# A nanobody on the helices and strands of a monooxygenase

The starting design is a nanobody that lays its CDR2 and CDR3 loops across the antibiotic biosynthesis monooxygenase of Variovorax. Structures and binding outcomes here are all computed predictions, not measurements.

Target: MIIVTGHAIAREGADEAMQKLAVEHVLRSRAEPGCVSHEVCRDVQQPQRFVFVERWRDMAALQAHFQVEASRQFAKSMAQLSDGRPEMAIYQAEAVKLA

Starting nanobody: QVQLVESGGGLVQAGGSLRLSCAASGRTSSIGVVGWFRQAPGKEREIVGAIMTEIGFIYYADSVRGRVTISRDYAQNTVYLQMNSLKPEDTAVYYCAAILGDAFSWFYPEDFYDYWGQGTQVTVSS

Predicted structure:
Amino acid sequence: MIIVTGHAIAREGADEAMQKLAVEHVLRSRAEPGCVSHEVCRDVQQPQRFVFVERWRDMAALQAHFQVEASRQFAKSMAQLSDGRPEMAIYQAEAVKLA
Amino acid sequence: QVQLVESGGGLVQAGGSLRLSCAASGRTSSIGVVGWFRQAPGKEREIVGAIMTEIGFIYYADSVRGRVTISRDYAQNTVYLQMNSLKPEDTAVYYCAAILGDAFSWFYPEDFYDYWGQGTQVTVSS
């Protein structure tokens, strides 16, 4: 399984626009093949900071996601709304089985 | 603190192949993404593809998918762009660029790349 985390800080006055853009992206992404989950949250201690958590079945599913035109447009629009550079990290992960 | 140098450009006939190299020096351990961009005369610079160096994830732009391959030589801190079936439309200056840090995710916008090479000319004749 592939886990993706992302973070973006909304520029002053841009948080409502970023929220709309982020929700649209999340809802669209959830319908893509191989998307296990896709969520966006606001950091309660830093309300301008948006946090994304994504789970993808495999690397092929994530690669297909990055090829979607709407995902490319989302990244461009997020760059324009962000204070500084948005961040993303990709992990190859396996669930730990607890007793 | 990171220097990037492209090489391998030149004149090639349509249908031919060319391999570009992006050699990195300096504090290269912090490079999270290497991207390839190109700028044709009178056009905006566009992404060709990118590699996330730790996990080997590779993105290719639609305009070049199926015709290019990105690879990395970790020992030489070098990223390659292998271009096949070249067309006159591929004529451009090709740049490599790098994003530092573990947060290597937003590789589509050129504005997020921290370091840029000088560029290497590729010319495809008909």
């Amino acid at each position: 399984m592939i886990i993706v985390t992302g973070h973006a800080i909304a520029r002053e006055g841009a948080d409502e626009a970023m929220q709309k853009l982020a929700v649209e992206h999340v809802l669209r992404s959830r319908a893509e093949p191989g998307c296990v989950s896709h969520e966006v949250c606001r950091d309660v201690q830093q309300p301008q900071r948006f946090v994304f958590v994504e789970r993808w079945r495999d690397m092929a599913a994530l690669q297909a996601h990055f090829q979607v035109e709407a995902s490319r447009q989302f990244a461009k629009s997020m760059a324009q709304l962000s204070d500084g550079r948005p961040e993303m990290a990709i992990y190859q992960a396996e669930a730990v089985k607890l007793a | 603190q990171v220097q990037l140098v492209e090489s391998g450009g030149g004149l090639v006939q349509a249908g031919g192949s060319l391999r570009l190299s992006c050699a990195a020096s300096g504090r290269t351990s912090s490079i999270g993404v290497v991207g390839w961009f190109r700028q044709a005369p009178g056009k905006e610079r566009e992404i060709v593809g990118a590699i996330m160096t730790e996990i080997g994830f590779i993105y290719y732009a639609d305009s070049v998918r199926g015709r290019v391959t990105i690879s990395r030589d970790y020992a030489q801190n070098t990223v390659y762009l292998q271009m096949n079936s070249l067309k006159p439309e591929d004529t451009a200056v090709y740049y490599c660029a790098a994003i530092l840090g573990d947060a290597f995710s937003w590789f589509y916008p050129e504005d997020f790349y921290d370091y840029w090479g000088q560029g290497t000319q590729v010319t495809v004749s008909s």

Numbering is sequential along each chain, not by an antibody scheme. CDR2 rests on the target's helical M59, Q63, F66 and Q67 and on strand residue I90. CDR3 spans target F66, the helix from R72 to A79, loop residues R85 and P86, and strand residue M88. Each design edits the incumbent, the best nanobody so far.

## The helical face and its rim

Problem: What happens with Y59W in CDR2 and D114Y in CDR3?

Solution: The design comes out behind in the prediction. Binder Y59 lay against target Q67 and binder D114 formed a salt bridge with target R85; now no reliable pose emerges. Tyrosine cannot replace that charge, though either edit could be responsible.

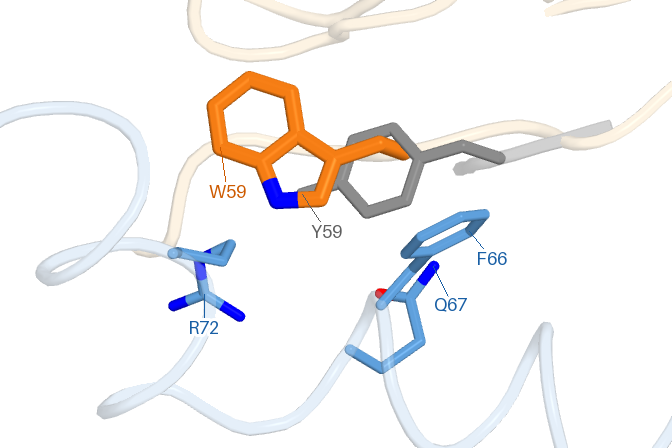
Y59W near target F66, Q67 and R72, with the old side chain gray, the new one orange and target residues blue. Throughout, dashed lines are the polar contacts of just the one model drawn; only those that persist from model to model count as bonds in the text.

Problem: How does Y59W fare alongside Y108F in CDR3?

Solution: The prediction is about level, so the incumbent stays. W59 extends from target Q67 to F66 and R72 and hydrogen-bonds to the F66 backbone. F108, lacking a hydroxyl, gives up its own bond to that backbone, so the edits may offset each other. Tryptophan can fit here, casting suspicion on D114Y in the previous design.

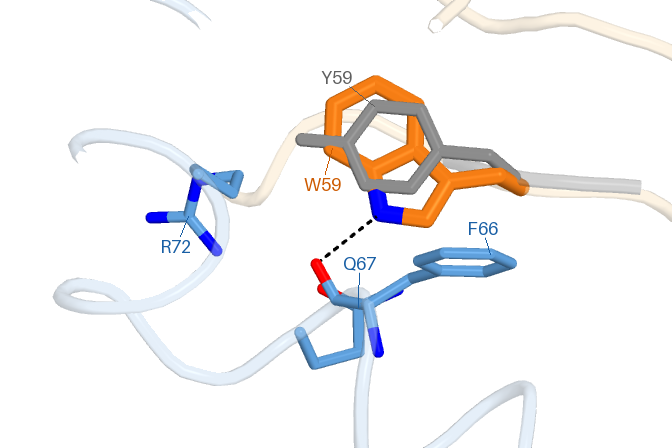
Y59W beside target F66, Q67 and R72.

Problem: What does F57I do in CDR2?

Solution: It brings a predicted gain and is carried forward. Isoleucine keeps the ring's contacts with target M59, Q63 and F66 and adds L62. Binder M52 reaches target F66 and binder I58 bonds to target Q67, although binder D62 trades its salt bridge with target R72 for a place near the like-charged E69. A compact, branched side chain may seat the loop better.

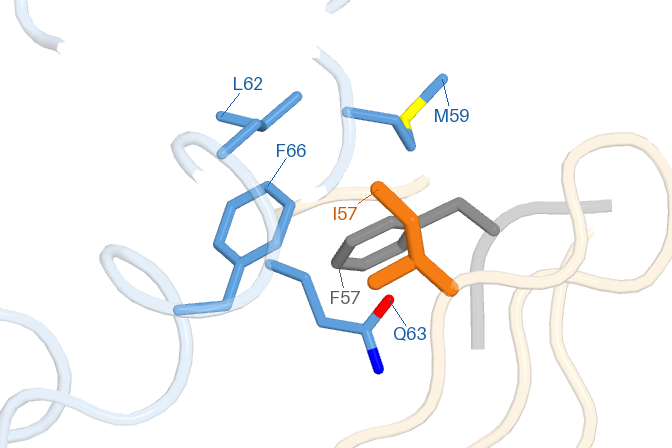
F57I among target M59, L62, Q63 and F66.

Problem: What follows from W106F in CDR3?

Solution: Predicted binding is essentially unchanged, and the edit is not kept. The smaller ring retains target A75, M78 and P86 but loses F74 and E87, while binder F104 gains a backbone bond to target M88. The losses and gains may balance.

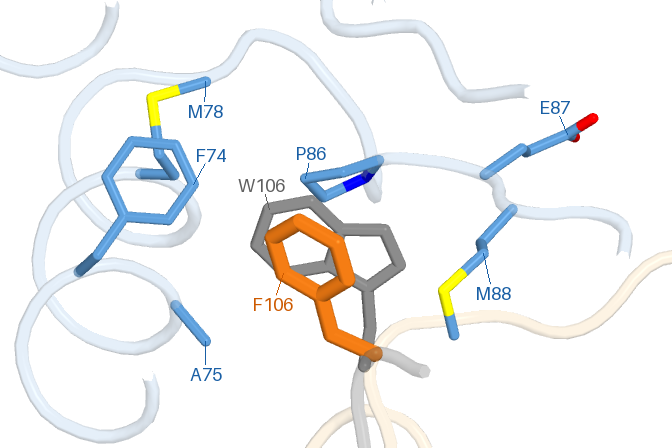
W106F with target F74, A75, M78, P86, E87 and M88.

Problem: What if Y59F in CDR2 accompanies F112Y in CDR3?

Solution: The pair is predicted to bind worse. Binder Y59 met target Q67, and binder F112 covered target A79, R85 and P86. Removing one hydroxyl and adding another leaves no dependable pose, and the contacts do not explain why.

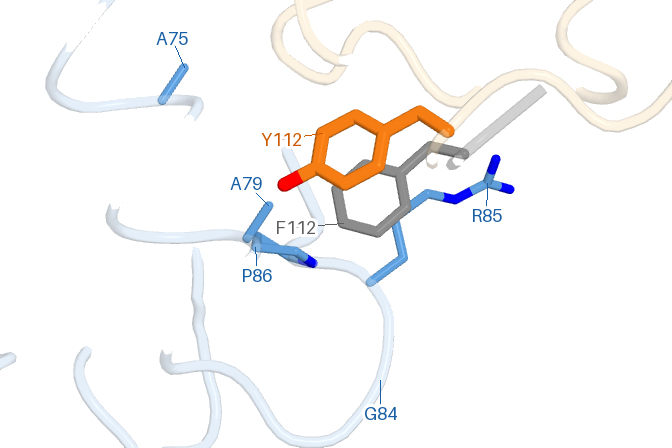
F112Y near target A79, R85 and P86.

## The strands and the neighboring loop

Problem: How does I55E in CDR2 compare?

Solution: It comes out far behind in the prediction. Isoleucine rested on target I90, whereas the glutamate design has no settled pose. A charge is probably costly against this nonpolar patch.

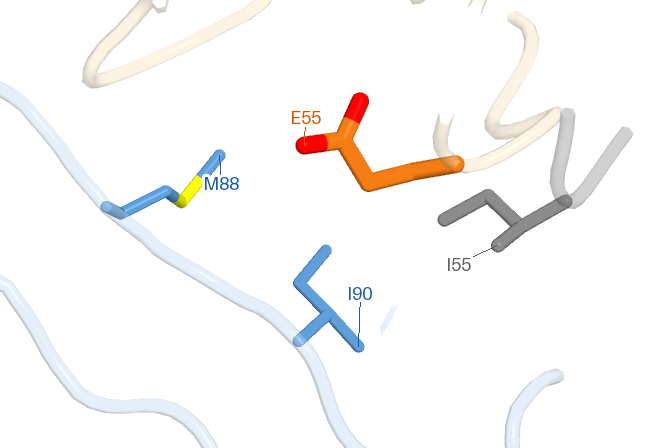
I55E near target M88 and I90.

Problem: What do S105T and P109F do together in CDR3?

Solution: They come out ahead in the prediction, and both join the incumbent. Position 105 moves from target F66 and M88 to R85, and position 109 from target A79 to A75 and K76. Binder F104 gains a backbone bond to target M88 and binder I55 reaches target M59, while I58 loses its bond to target Q67. The new ring may cover the helix better, but the credit cannot be divided.

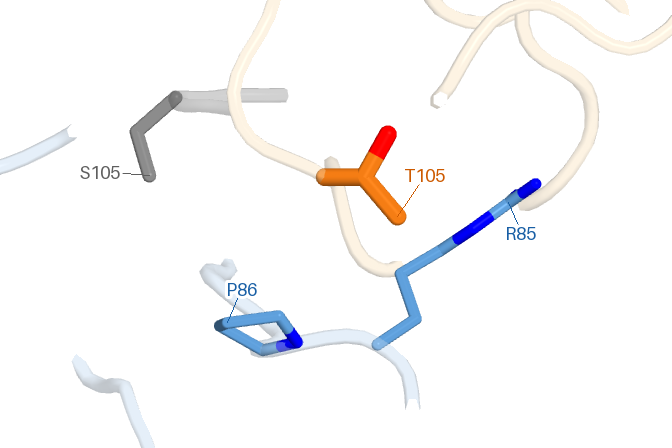
S105T beside target R85 and P86, with the old binder laid onto the new pose.

Problem: What comes of Y59R in CDR2 with F109L in CDR3?

Solution: The result is a large predicted loss. The binder's rings had touched target Q67 (from 59) and A75 and K76 (from 109), and now the pose is uncertain. Arginine could be repelled by target R72, or leucine could cover too little helix.

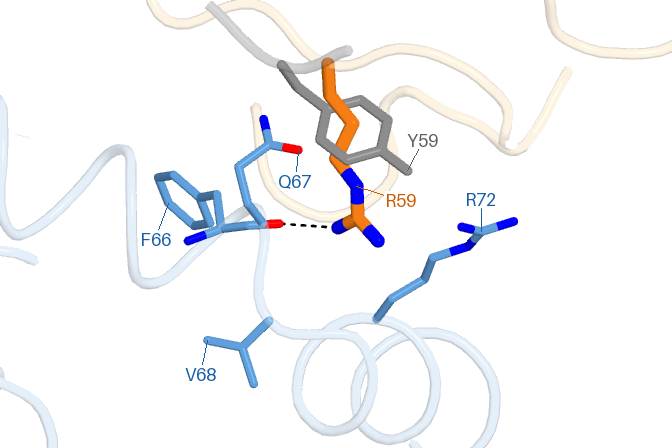
Y59R near target F66, Q67, V68 and R72.

Problem: How do A103D and F107T fare in CDR3?

Solution: The design is predicted to bind much worse. Binder A103 grazed target E87, M88 and A89, and binder F107 lay against target F66; no convincing pose remains. Placing an acid near target E87 and removing the ring are both plausible causes.

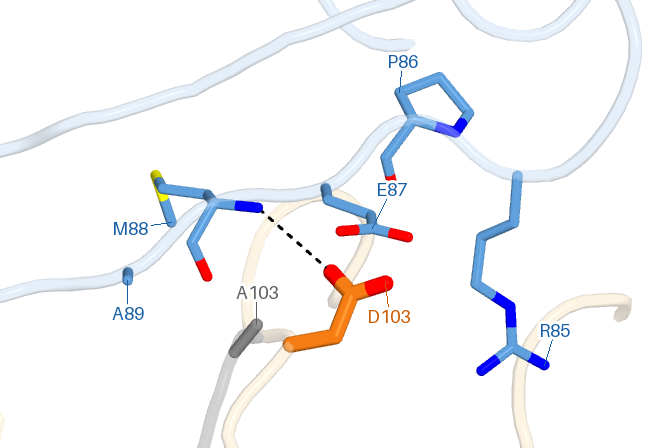
A103D near target R85, P86, E87, M88 and A89.

Problem: What does A103G alone do in CDR3?

Solution: It falls behind in the prediction. Glycine still brushes target E87 and M88 but no longer A89. So faint a contact explains little; added loop flexibility may matter more.

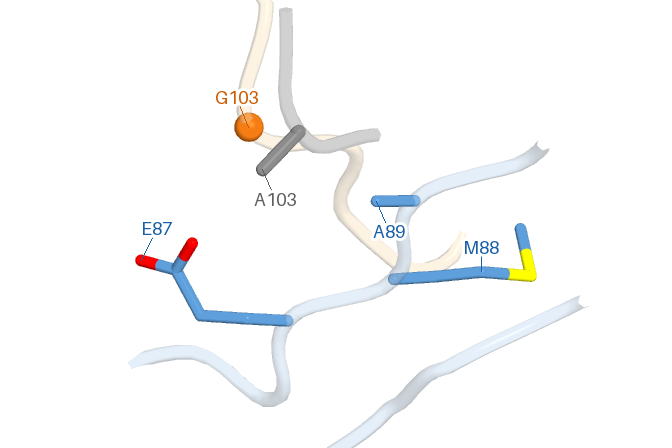
A103G beside target E87, M88 and A89.

Problem: What is the effect of D102S in CDR3?

Solution: The prediction hardly moves, and the incumbent stands. Aspartate only skimmed target A89 and serine makes no lasting contact, so this charge seems dispensable.

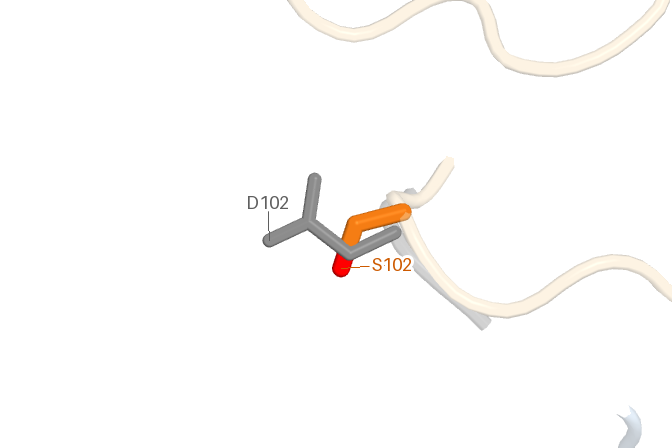
D102S, with no target residue close enough to draw.

Problem: How does D114G in CDR3 turn out?

Solution: It gives a large predicted loss. The carboxylate that paired with target R85 is gone, and so is any reliable pose. Both glycine and the earlier tyrosine remove the charge, suggesting that the salt bridge anchors this end of CDR3.

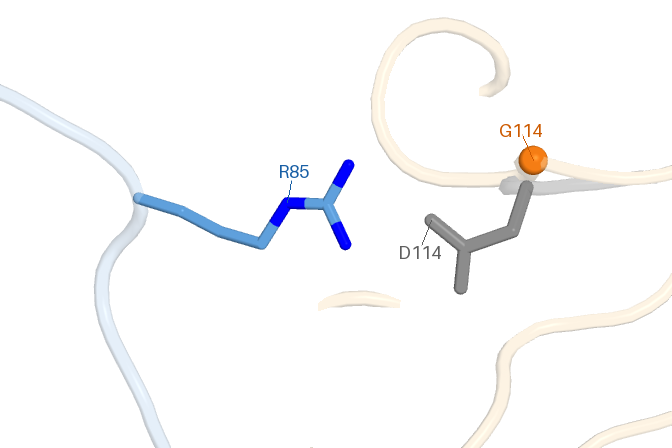
D114G near target R85, with the variant laid onto the earlier design's pose.

## Helix packing and the edges of the site

Problem: What does W106F do in the present CDR3?

Solution: Here it is predicted to bind better and is adopted. Tryptophan touched target A75 and P86; phenylalanine keeps both and adds M78. The same edit was neutral before S105T and P109F, which may have repositioned the loop to suit a smaller ring.

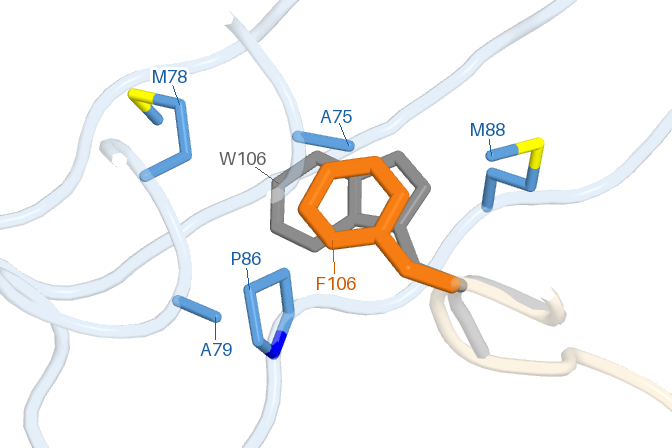
W106F among target A75, M78, A79, P86 and M88.

Problem: What happens with I57T in CDR2 and F107A in CDR3?

Solution: The pair lands far behind in the prediction. Binder I57 met target L62, Q63 and F66, and binder F107 also leaned on target F66. The model now cannot place the nanobody with confidence. Both edits strip nonpolar surface from around that ring, a likely shared cause.

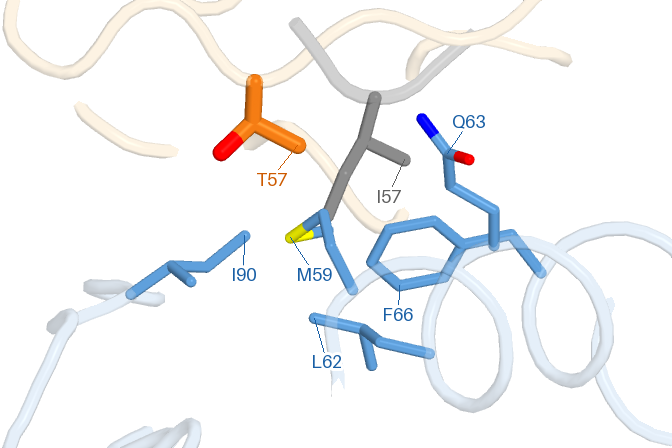
I57T near target M59, L62, Q63, F66 and I90.

Problem: How do I58L in CDR2 and Y108A in CDR3 compare?

Solution: They produce a large predicted loss. L58 keeps its backbone bond to target Q63 and adds one to Q67. Alanine, however, forfeits tyrosine's bond to the target F66 backbone and its contacts with R72 and A75. Binder F106 also leaves target M78, and binder D102 nears the like-charged target E87. The missing ring is the likelier cause.

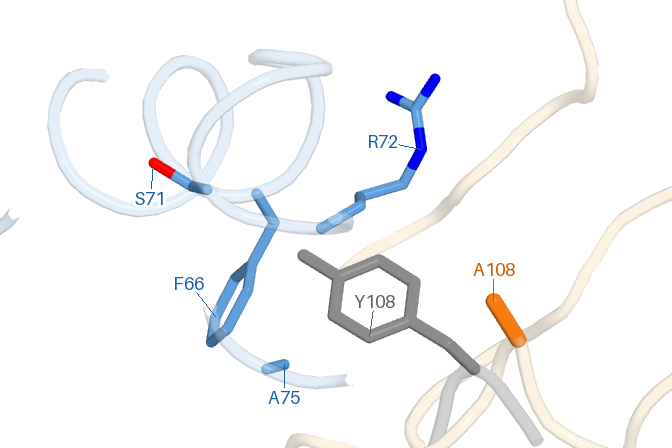
Y108A beside target F66, S71, R72 and A75.

Problem: What about I58S in CDR2 with F112Y in CDR3?

Solution: The prediction is roughly even, and neither edit is kept. S58 preserves the bond to target Q63, which uses the binder's backbone. Y112, like phenylalanine, touches target A79 and R85 and bonds to R85 through its backbone. Its hydroxyl appears tolerated in this setting.

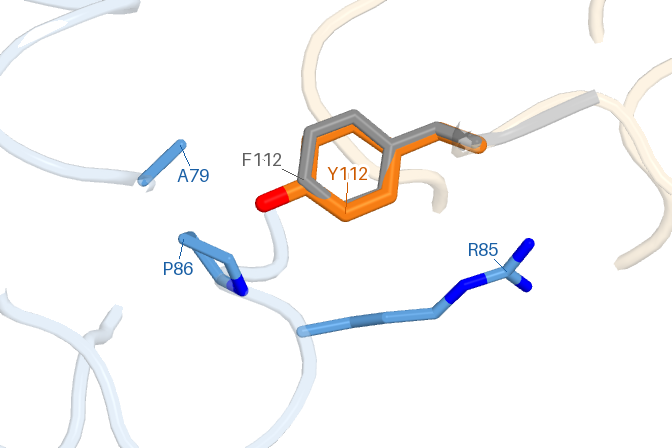
F112Y beside target A79, R85 and P86.

Problem: What does T105G do in CDR3?

Solution: It is predicted to bind worse. Threonine lay against target R85 and hydrogen-bonded to the P86 backbone, while glycine merely skims target A75 and M88. A small polar side chain probably helps secure the loop.

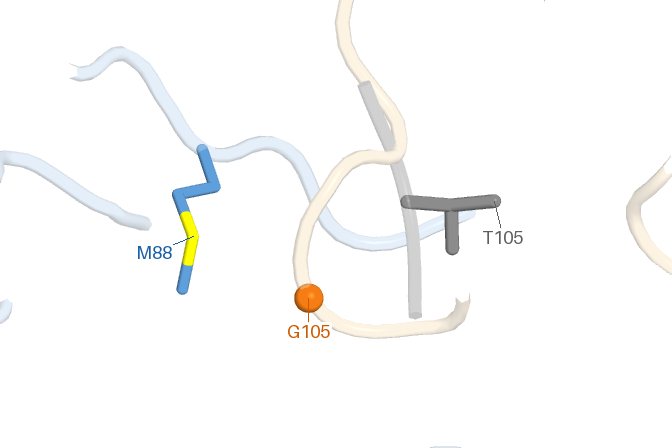
T105G near target M88, with the old binder laid onto the new pose.

Problem: How does I58L in CDR2 fare with F104L in CDR3?

Solution: The design comes out ahead in the prediction, and both edits are kept. L58 still bonds to target Q63. L104 retains its backbone bond and side-chain contact with target M88 but releases I90, which binder M52 now touches. Binder A103 gains a backbone bond to target R85. The smaller leucine at 104 may make room, though neither edit is tested alone.

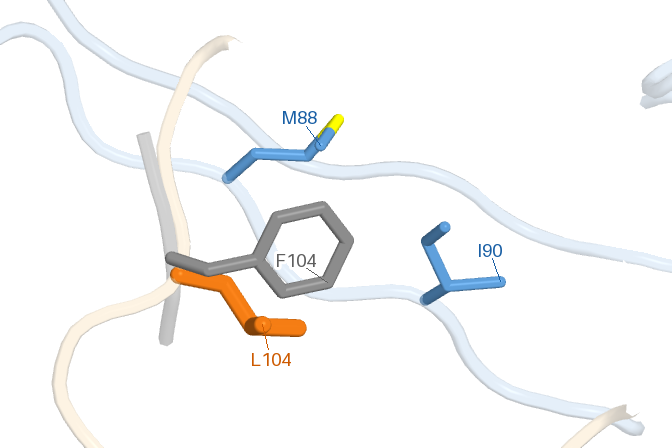
F104L beside target M88 and I90.

## The whole interface

The best design carries F57I, I58L, F104L, S105T, F106 from the W106F edit, and P109F, and is predicted to bind far better than the start.

Final nanobody: QVQLVESGGGLVQAGGSLRLSCAASGRTSSIGVVGWFRQAPGKEREIVGAIMTEIGILYYADSVRGRVTISRDYAQNTVYLQMNSLKPEDTAVYYCAAILGDALTFFYFEDFYDYWGQGTQVTVSS

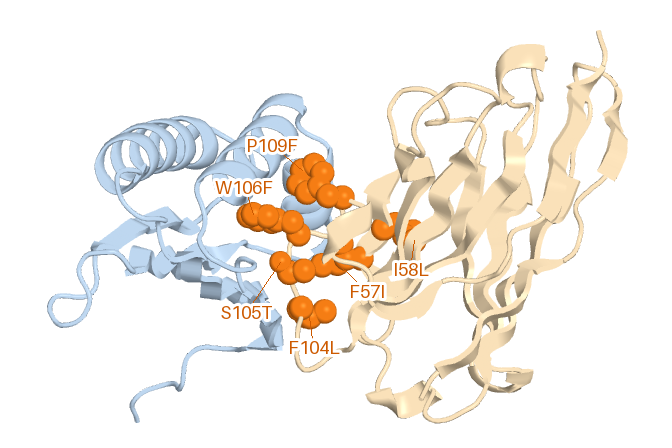
The final complex, target pale blue and binder pale orange, with side chains that differ from the start as orange spheres.

Around target F66 and the nonpolar M59, L62 and I90, the predictions favor hydrophobic binder residues: isoleucine at 55 and 57 and phenylalanine at 107. Along the target helix from R72 to A79, they favor aromatic rings at binder 106, 108, 109 and 112, with phenylalanine ahead of tryptophan at 106 once T105 and F109 are present. At the target's R85 to M88 stretch, they favor aspartate at binder 114, threonine at 105, alanine at 103 and a nonpolar residue at 104 whose backbone pairs with M88. Binder 58 and 102 look permissive.

The predictions argue against a charge at binder 55 and glycine at 103, 105 or 114. On the weaker evidence of paired edits, they also discourage arginine at 59 and shrinking the rings at 107 to 109.